# A minibinder against endoribonuclease YbeY

Target, endoribonuclease YbeY from Alphaproteobacteria: MSALPLIDIAVESTLWEKAPDVYGWAAAAIGEAVLKSHVKLKPGAEISLLLADDAAIRKLNAQWRGKDQPTNVLSFPAPGAVEARPALGDIAIAYETCVREAEAEHKSFRAHVTHLIAHGFLHLIGFDHEEEAQAVEMEALEREILAALGIHDPYAAFVTGIE

Starting binder: SLEEARERARKLLRRAIELLREAGAEEDYEAEIPVERLGALFVRIQRKGETGKLRARQVRNDEDIERAVRRALR

Here is the predicted structure of the unmutated complex.
Amino acid sequence: MSALPLIDIAVESTLWEKAPDVYGWAAAAIGEAVLKSHVKLKPGAEISLLLADDAAIRKLNAQWRGKDQPTNVLSFPAPGAVEARPALGDIAIAYETCVREAEAEHKSFRAHVTHLIAHGFLHLIGFDHEEEAQAVEMEALEREILAALGIHDPYAAFVTGIE
Amino acid sequence: SLEEARERARKLLRRAIELLREAGAEEDYEAEIPVERLGALFVRIQRKGETGKLRARQVRNDEDIERAVRRALR
Repeated sequence: MSALPLIDIAVESTLWEKAPDVYGWAAAAIGEAVLKSHVKLKPGAEISLLLADDAAIRKLNAQWRGKDQPTNVLSFPAPGAVEARPALGDIAIAYETCVREAEAEHKSFRAHVTHLIAHGFLHLIGFDHEEEAQAVEMEALEREILAALGIHDPYAAFVTGIE
Repeated sequence: SLEEARERARKLLRRAIELLREAGAEEDYEAEIPVERLGALFVRIQRKGETGKLRARQVRNDEDIERAVRRALR
């Protein structure tokens, strides 16, 4: 039986007061991702989720990626074997970019944010999309996670870009 | 159910307050567990009167509460 991680949320932007349900969305996304990925985690493993805005995430993106622009989500995996980590890493998500992307793609803010948190979690446990086979595997898993949560396939009519 | 979630939250919150009292911090800190939807519970522990960024830590049992209190008091 896989251990579920504990989520540590830092609210860096008061914009997230408009979406108080985000705590539940994060718990659902990460919980389902553990179930569908079959990942084995250290009991008591933690994940840090930063509820940010465009300004905060732009600084992180510039500092770590050399891109001075906002992005929707960033993941910072902790070092070491996934099953041995007391902390899995950090996920940062930008409020305003998520609003714009959800509107542009004609999806609810809940659906978009839930997808991005699941996506960020998969990066923490070692998935990536640098190669086609890896991207196909990661996207298939994301579809399974979101389907279990009642969220339409994010890769059908509209594609969300995640760097 | 919502009533079950509220009862779980009360038990966990009572434990948090007990630990703050044991640490001599009850007069300086406050704790809350908002119950907005069925499912995951998060505790917020911060100094009374503090404004600014919030931290919320998911909790399922007394051990999680103990960890959250220790971190808030570090």

All structures and effects on binding described here were predicted by a model, not measured in a laboratory.

## The contacts at target Leu6 and Tyr23

The first candidate carried Asp64→Val in the binder's second helix, where the aspartate had rested against target Leu6. Per the model, this replacement probably lowered affinity sharply, and the starting design remained the template, the best design so far and the basis for the next candidate. No reliable binding pose emerged, suggesting that a nonpolar neighbor was not enough to make this a site for valine.

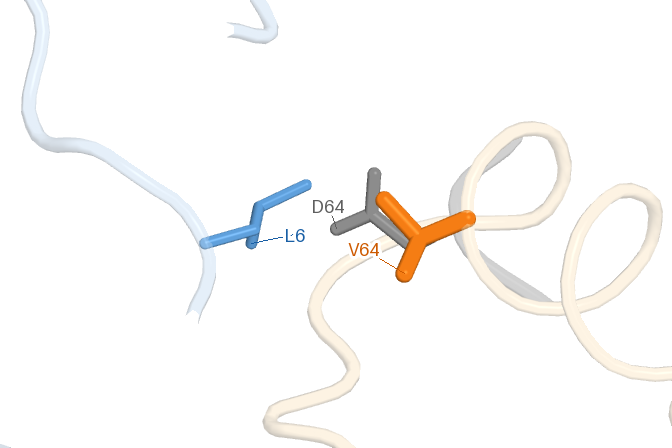
Asp64→Val laid onto the template's pose near target Leu6, with the old side chain gray, the new one orange and the target residue blue. These views use one predicted model apiece and draw its polar contacts as dashes; the discussion ignores those that don't recur across predictions.

Ala56→Trp altered the binder's third strand, where alanine had paired its backbone with target Ile9 and touched target Tyr23. The variant showed improved predicted binding and became the template. Tryptophan kept those contacts and added a hydrogen bond to the tyrosine, whose ring and hydroxyl probably rewarded a partner capable of both packing and polar contact.

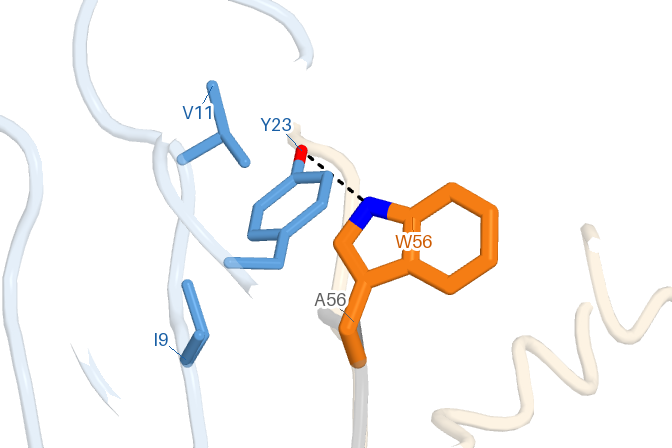
Ala56→Trp with target Ile9, Val11 and Tyr23.

Lys53→Ser/Trp56→Met/Asp64→Phe replaced the binder's salt-bridge partner for target Glu12, the new tryptophan and the aspartate beside target Leu6. This candidate was predicted to engage the target far less strongly than the template did. Ser53 offered a hydrogen bond in place of the salt bridge, and Met56 touched target Tyr23 without hydrogen bonding to it. Phe64 still met target Leu6, but binder Gln58 lost contact with that leucine, and binder Arg60 lost its bond to the backbone of target Leu4. Any of these losses could have contributed.

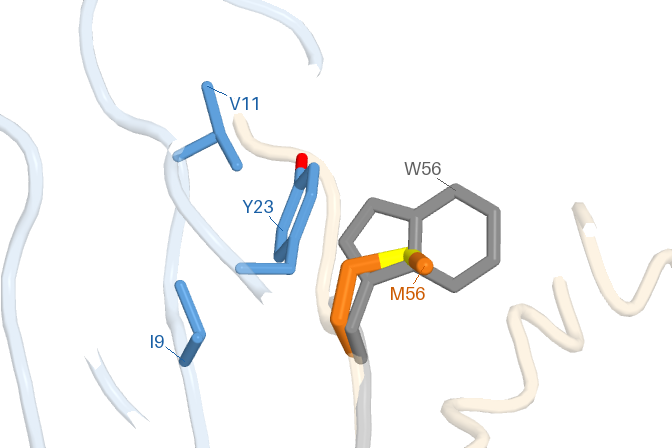
Trp56→Met with target Ile9, Val11 and Tyr23.

Arg37→Asn/Arg57→His/Gln58→Phe exchanged arginines that had formed salt bridges with target Asp21 and Asp8, respectively, and a glutamine that had lain against target Leu6 and hydrogen bonded to the backbone of target Ile7. The prediction was for much worse binding. With no dependable pose to inspect, the cost could not be divided among the replacements.

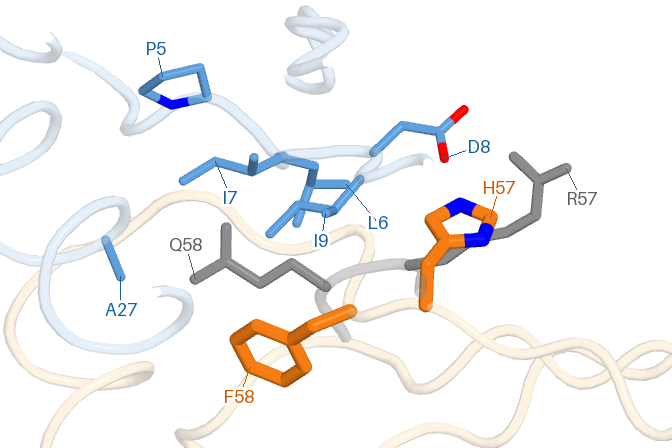
Arg57→His/Gln58→Phe laid onto the template's pose near target Leu6, Ile7 and Asp8.

In Pro34→Leu/Leu38→Asn/Trp56→Asp, only the tryptophan had held steady contacts, with target Ile9 and Tyr23. Carrying these replacements, the modelled complex appeared more stable, and the candidate became the template. Asp56 preserved the backbone pairing and the hydrogen bond to target Tyr23, while Leu34 settled against that tyrosine. Asn38 and the unchanged binder Glu36 bonded to the backbone of target Gly24, although binder Phe42 lost touch with target Ile7. Broader coverage of the target helix plausibly explained the joint gain.

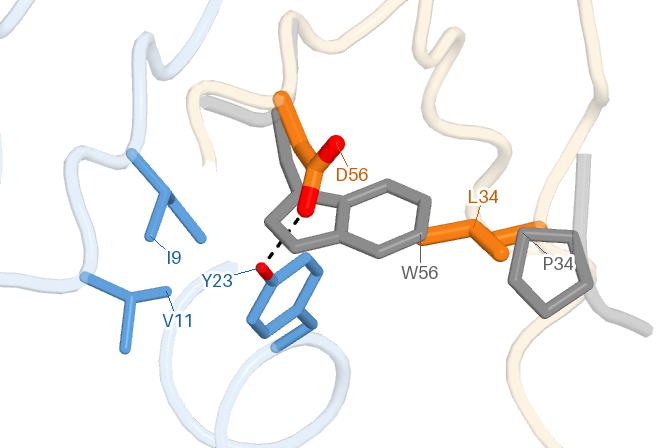
Pro34→Leu/Trp56→Asp with target Ile9, Val11 and Tyr23.

## The target strand and its neighboring helix

Phe42→Val/Gln58→Phe/Asp64→His changed the binder's second-strand ring, which had leaned on target Ile9 and Tyr23, together with residues facing target Leu6 and Ile7. Predicted binding was severely impaired. The model could not place the binder with confidence, leaving the responsible replacement unidentified.

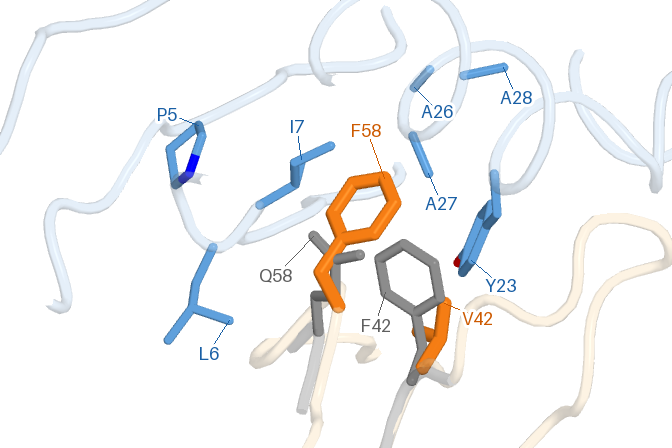
Phe42→Val/Gln58→Phe laid onto the template's pose near target Leu6, Ile7 and Tyr23.

Gln58→Glu turned the amide beside target Leu6 and Ile7 into a carboxylate of similar shape. According to the model, this probably reduced affinity greatly. The local contacts persisted, while binder Arg57 gained a salt bridge to target Glu46 and binder Glu36 lost its bond to target Gly24. These shifts hardly explained so large an effect, though holding a negative charge near backbone carbonyls may have been costly.

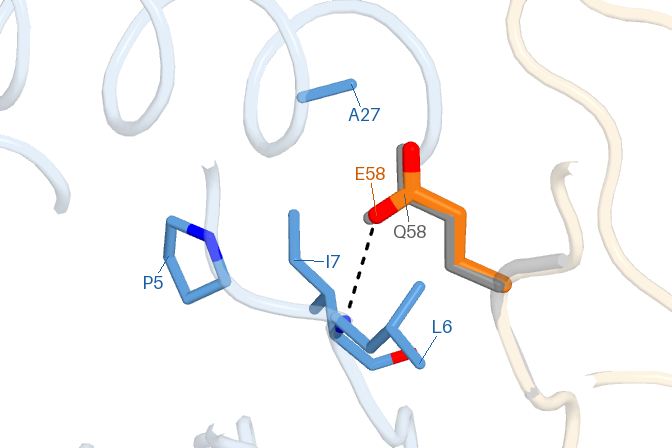
Gln58→Glu with target Pro5, Leu6, Ile7 and Ala27.

Arg14→Glu/Glu26→Ser/Arg37→Glu involved two binder positions with no lasting target contact and the arginine paired with target Asp21. The variant showed better computed binding and was carried forward as the template. None of the new residues held a steady contact, so the interface offered no explanation for the gain. The salt bridge was evidently dispensable in this combination.

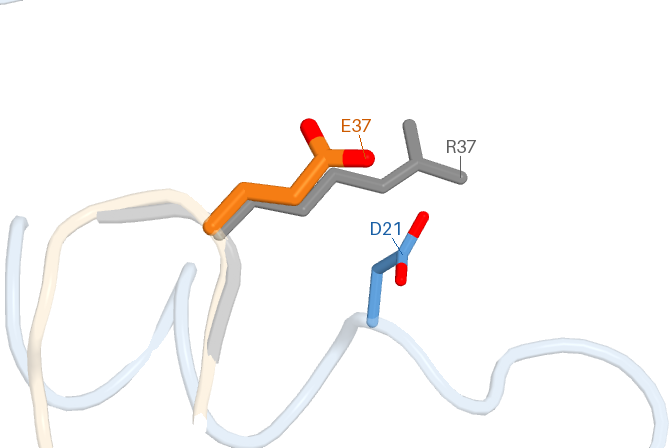
Arg37→Glu with target Asp21.

Phe42→Val, now alone, shortened the side chain lying against target Ile9 and Tyr23. The candidate was expected to engage the target much less strongly than the template. It had no trustworthy pose, possibly because valine, though hydrophobic, was too small to span the space between the target's strand and helix.

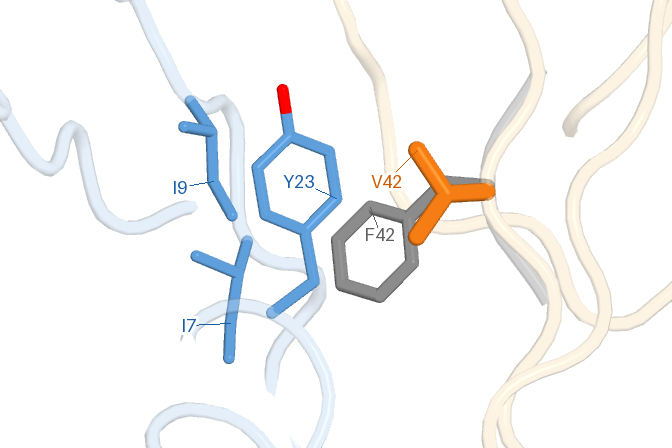
Phe42→Val laid onto the template's pose near target Ile7, Ile9 and Tyr23.

## The target's N-terminal segment and the rim at Gly24

Phe42→Arg/Arg60→Phe/Asp64→Ser replaced the same ring, the aspartate at target Leu6, and a loop arginine that had hydrogen bonded to the backbone of target Leu4 and Pro5. The computed verdict was far weaker binding. No pose was secure; a charge in a nonpolar site and the removal of a hydrogen-bond donor were both plausible causes.

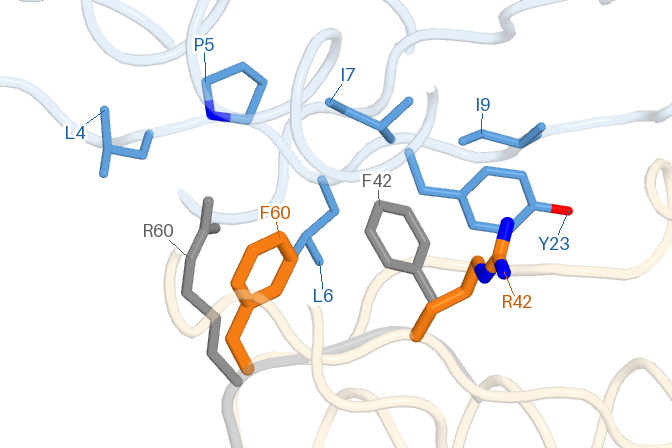
Phe42→Arg/Arg60→Phe laid onto the template's pose near target Leu4, Pro5, Ile9 and Tyr23.

Glu36→Met changed a first-strand residue that had touched target Tyr23 and bonded to the backbone of target Gly24, while lying near the like charge of target Asp21. With methionine, the modelled complex appeared about as stable as with the template, which was retained. Packing survived, but the hydrogen bond and that repulsion both disappeared, perhaps offsetting each other. Binder Glu37 now approached target Asp21 instead.

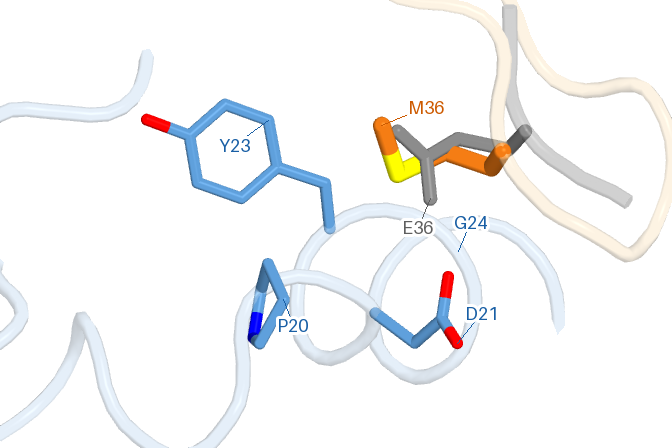
Glu36→Met with target Pro20, Asp21, Tyr23 and Gly24.

Glu36→Asn/Gln58→Trp/Arg67→His altered that glutamate, the glutamine at target Ile7, and an arginine that had only grazed target Leu6 and Glu46. Binding was heavily impaired in the prediction, and the binder's placement was uncertain. A bulky ring at position 58 was a reasonable suspect, as in the candidates with phenylalanine there, but none of them isolated it.

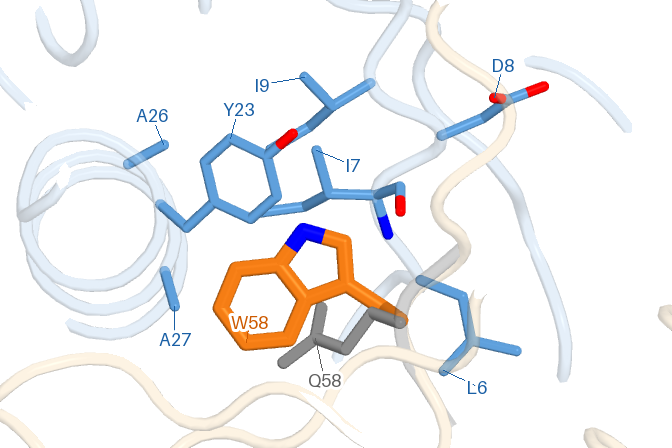
Gln58→Trp laid onto the template's pose near target Leu6, Ile7 and Tyr23.

Arg60→Lys conserved the charge of a residue that had bonded to the backbone of target Leu4 and Pro5 and lain along target Leu4 and Leu6. Per the model, it probably lowered affinity by a wide margin. Lysine retained only the contact with target Leu6. The site seemed to need arginine's flat guanidinium group, which can reach neighboring carbonyls more readily than a single ammonium group.

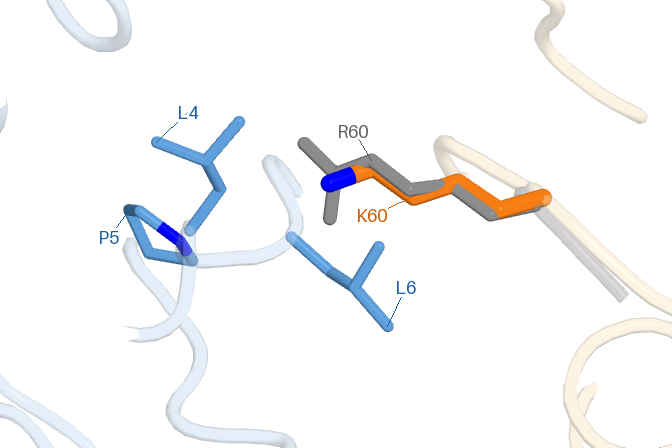
Arg60→Lys with target Leu4, Pro5 and Leu6.

Asp64→Ile put a branched hydrocarbon where aspartate had met target Leu6. The variant showed greatly reduced predicted binding. As with valine, no credible pose was found. Both residues branch at the beta carbon, which can strain a helix, and both remove a charge; the contacts did not distinguish these explanations.

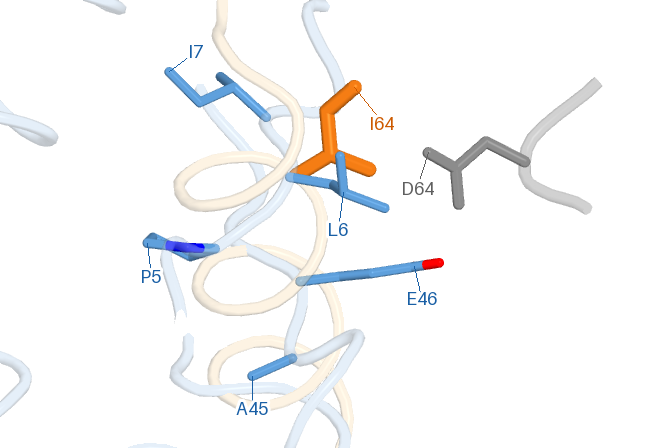
Asp64→Ile laid onto the template's pose near target Pro5, Leu6 and Glu46.

## The helix face and the paired strands

Ala40→Tyr/Phe42→Tyr/Arg67→Lys enlarged an alanine that had brushed target Ala27, added a hydroxyl to the ring at target Ile9 and Tyr23, and replaced the arginine loosely adjoining target Leu6 and Glu46. In the model, this candidate engaged the target far less strongly than the template. Tyr40 reached target Ala27 and Ala28, Tyr42 bonded to the backbone of target Tyr23, and Lys67 formed a salt bridge with target Glu46. However, binder Glu36 and Asn38 lost their bonds to target Gly24, suggesting that the added bulk disturbed an existing fit.

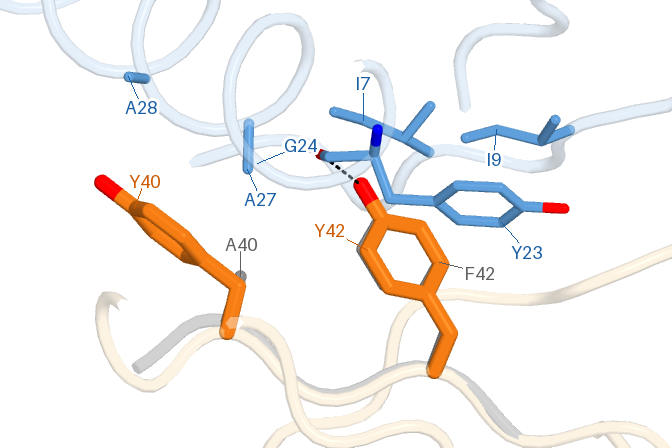
Ala40→Tyr/Phe42→Tyr with target Ile9, Tyr23, Gly24, Ala27 and Ala28.

Arg55→Phe/Arg57→Asn/Arg60→Thr replaced the arginines paired with target Asp8 and the one bonded to target Leu4 and Pro5. The upshot was much poorer predicted binding, without a reliable pose. Leaving the target aspartate without its charged partners may have hurt, but replacing Arg60 alone had already been costly.

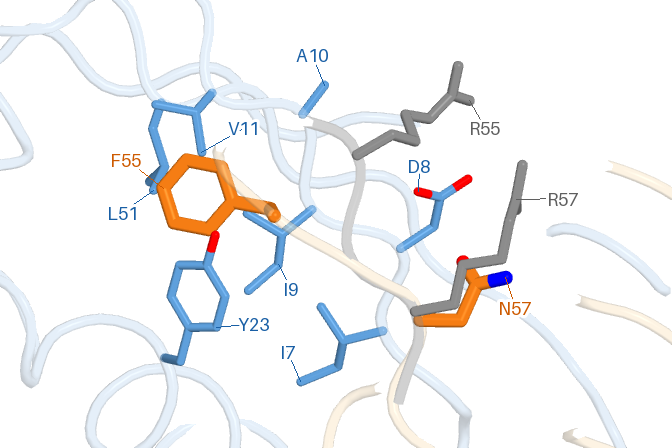
Arg55→Phe/Arg57→Asn laid onto the template's pose near target Asp8, Ile9 and Ala10.

Arg6→Leu/Leu54→Lys/Asp56→Asn changed a binder arginine with no steady target partner, a leucine whose backbone had paired with target Val11, and the aspartate at target Ile9 and Tyr23. The predicted complex appeared less stable than the template's. Lys54 and Asn56 reproduced the earlier contacts and binder Leu6 made no lasting one, so the contacts left the decline unexplained.

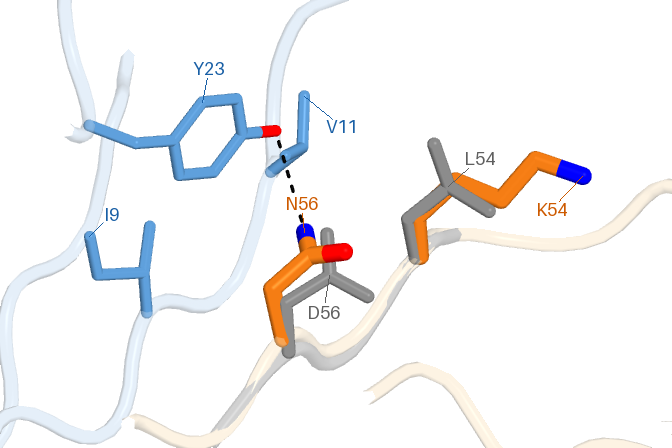
Leu54→Lys/Asp56→Asn with target Ile9, Val11 and Tyr23.

Asn38→Thr altered the binder loop residue that had hydrogen bonded to the backbone of target Gly24. Predicted binding was impaired. Threonine rested against the glycine without forming that bond, probably because its hydroxyl lacked the reach of asparagine's amide.

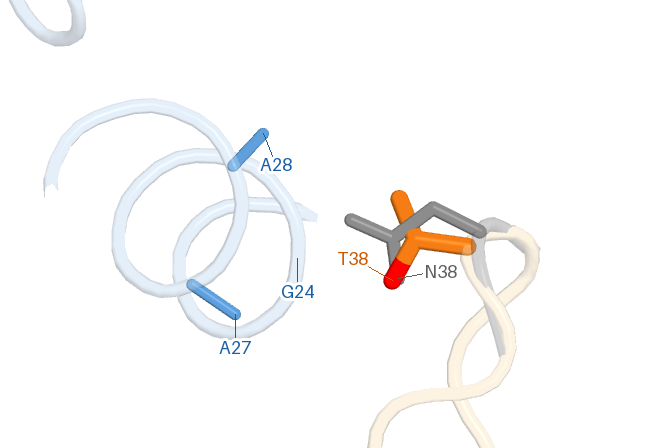
Asn38→Thr with target Gly24, Ala27 and Ala28.

Asn38→Lys/Lys53→His/Asp56→Ala replaced the binder's polar partners for target Gly24, Glu12 and Tyr23, respectively. By the model's estimate, affinity probably fell steeply. Lys38 found no steady partner, His53 only skimmed target Val11 and Glu12, and Ala56 kept its backbone pairing and packing but had no hydrogen bond to target Tyr23. Together these losses apparently outweighed a new contact between binder Phe42 and target Ala27.

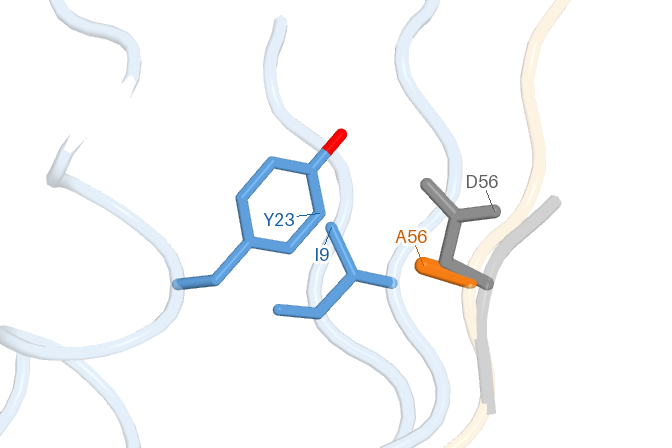
Asp56→Ala with target Ile9 and Tyr23.

## The interface as a whole

The best design was the template established by the eighth candidate, and it was predicted to bind far better than the starting binder, with a confidently modelled interface. It differed from the start by Arg14→Glu/Glu26→Ser/Pro34→Leu/Arg37→Glu/Leu38→Asn/Ala56→Asp.

Final binder: SLEEARERARKLLERAIELLREAGASEDYEAEILVEENGALFVRIQRKGETGKLRDRQVRNDEDIERAVRRALR

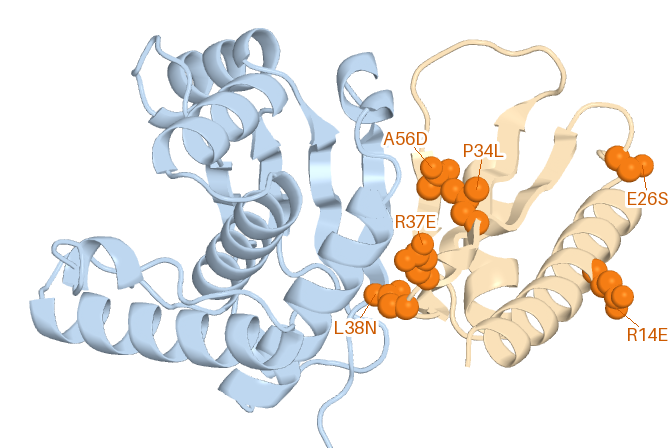
The final complex, with the target pale blue, the binder pale orange and the side chains that differ from the start as orange spheres.

The predictions favored a binder whose backbone at positions 54, 56 and 58 paired with target Val11, Ile9 and Ile7. Around that pairing, single replacements gave the clearest support to a large nonpolar ring at binder Phe42, neutral amides at Gln58 and Asn38, a guanidinium at Arg60, and aspartate over branched hydrocarbons at position 64.

At target Tyr23, the favored designs offered a hydrogen bond from binder position 56, through either tryptophan or, alongside Leu34 and Asn38, aspartate. They also kept binder Lys53 opposite target Glu12 and binder Arg55 and Arg57 opposite target Asp8, although these were changed only in combinations. The salt bridge from binder Arg71 to target Glu46 went untested, and binder position 36 accepted methionine as well as glutamate.

The predictions disfavored shrinking binder Phe42, placing a negative charge at position 58, and treating lysine as equivalent to arginine at position 60. Combinations that brought aromatic bulk to binder position 40 or 58 also fared poorly, even when, as along the target helix, they created new contacts.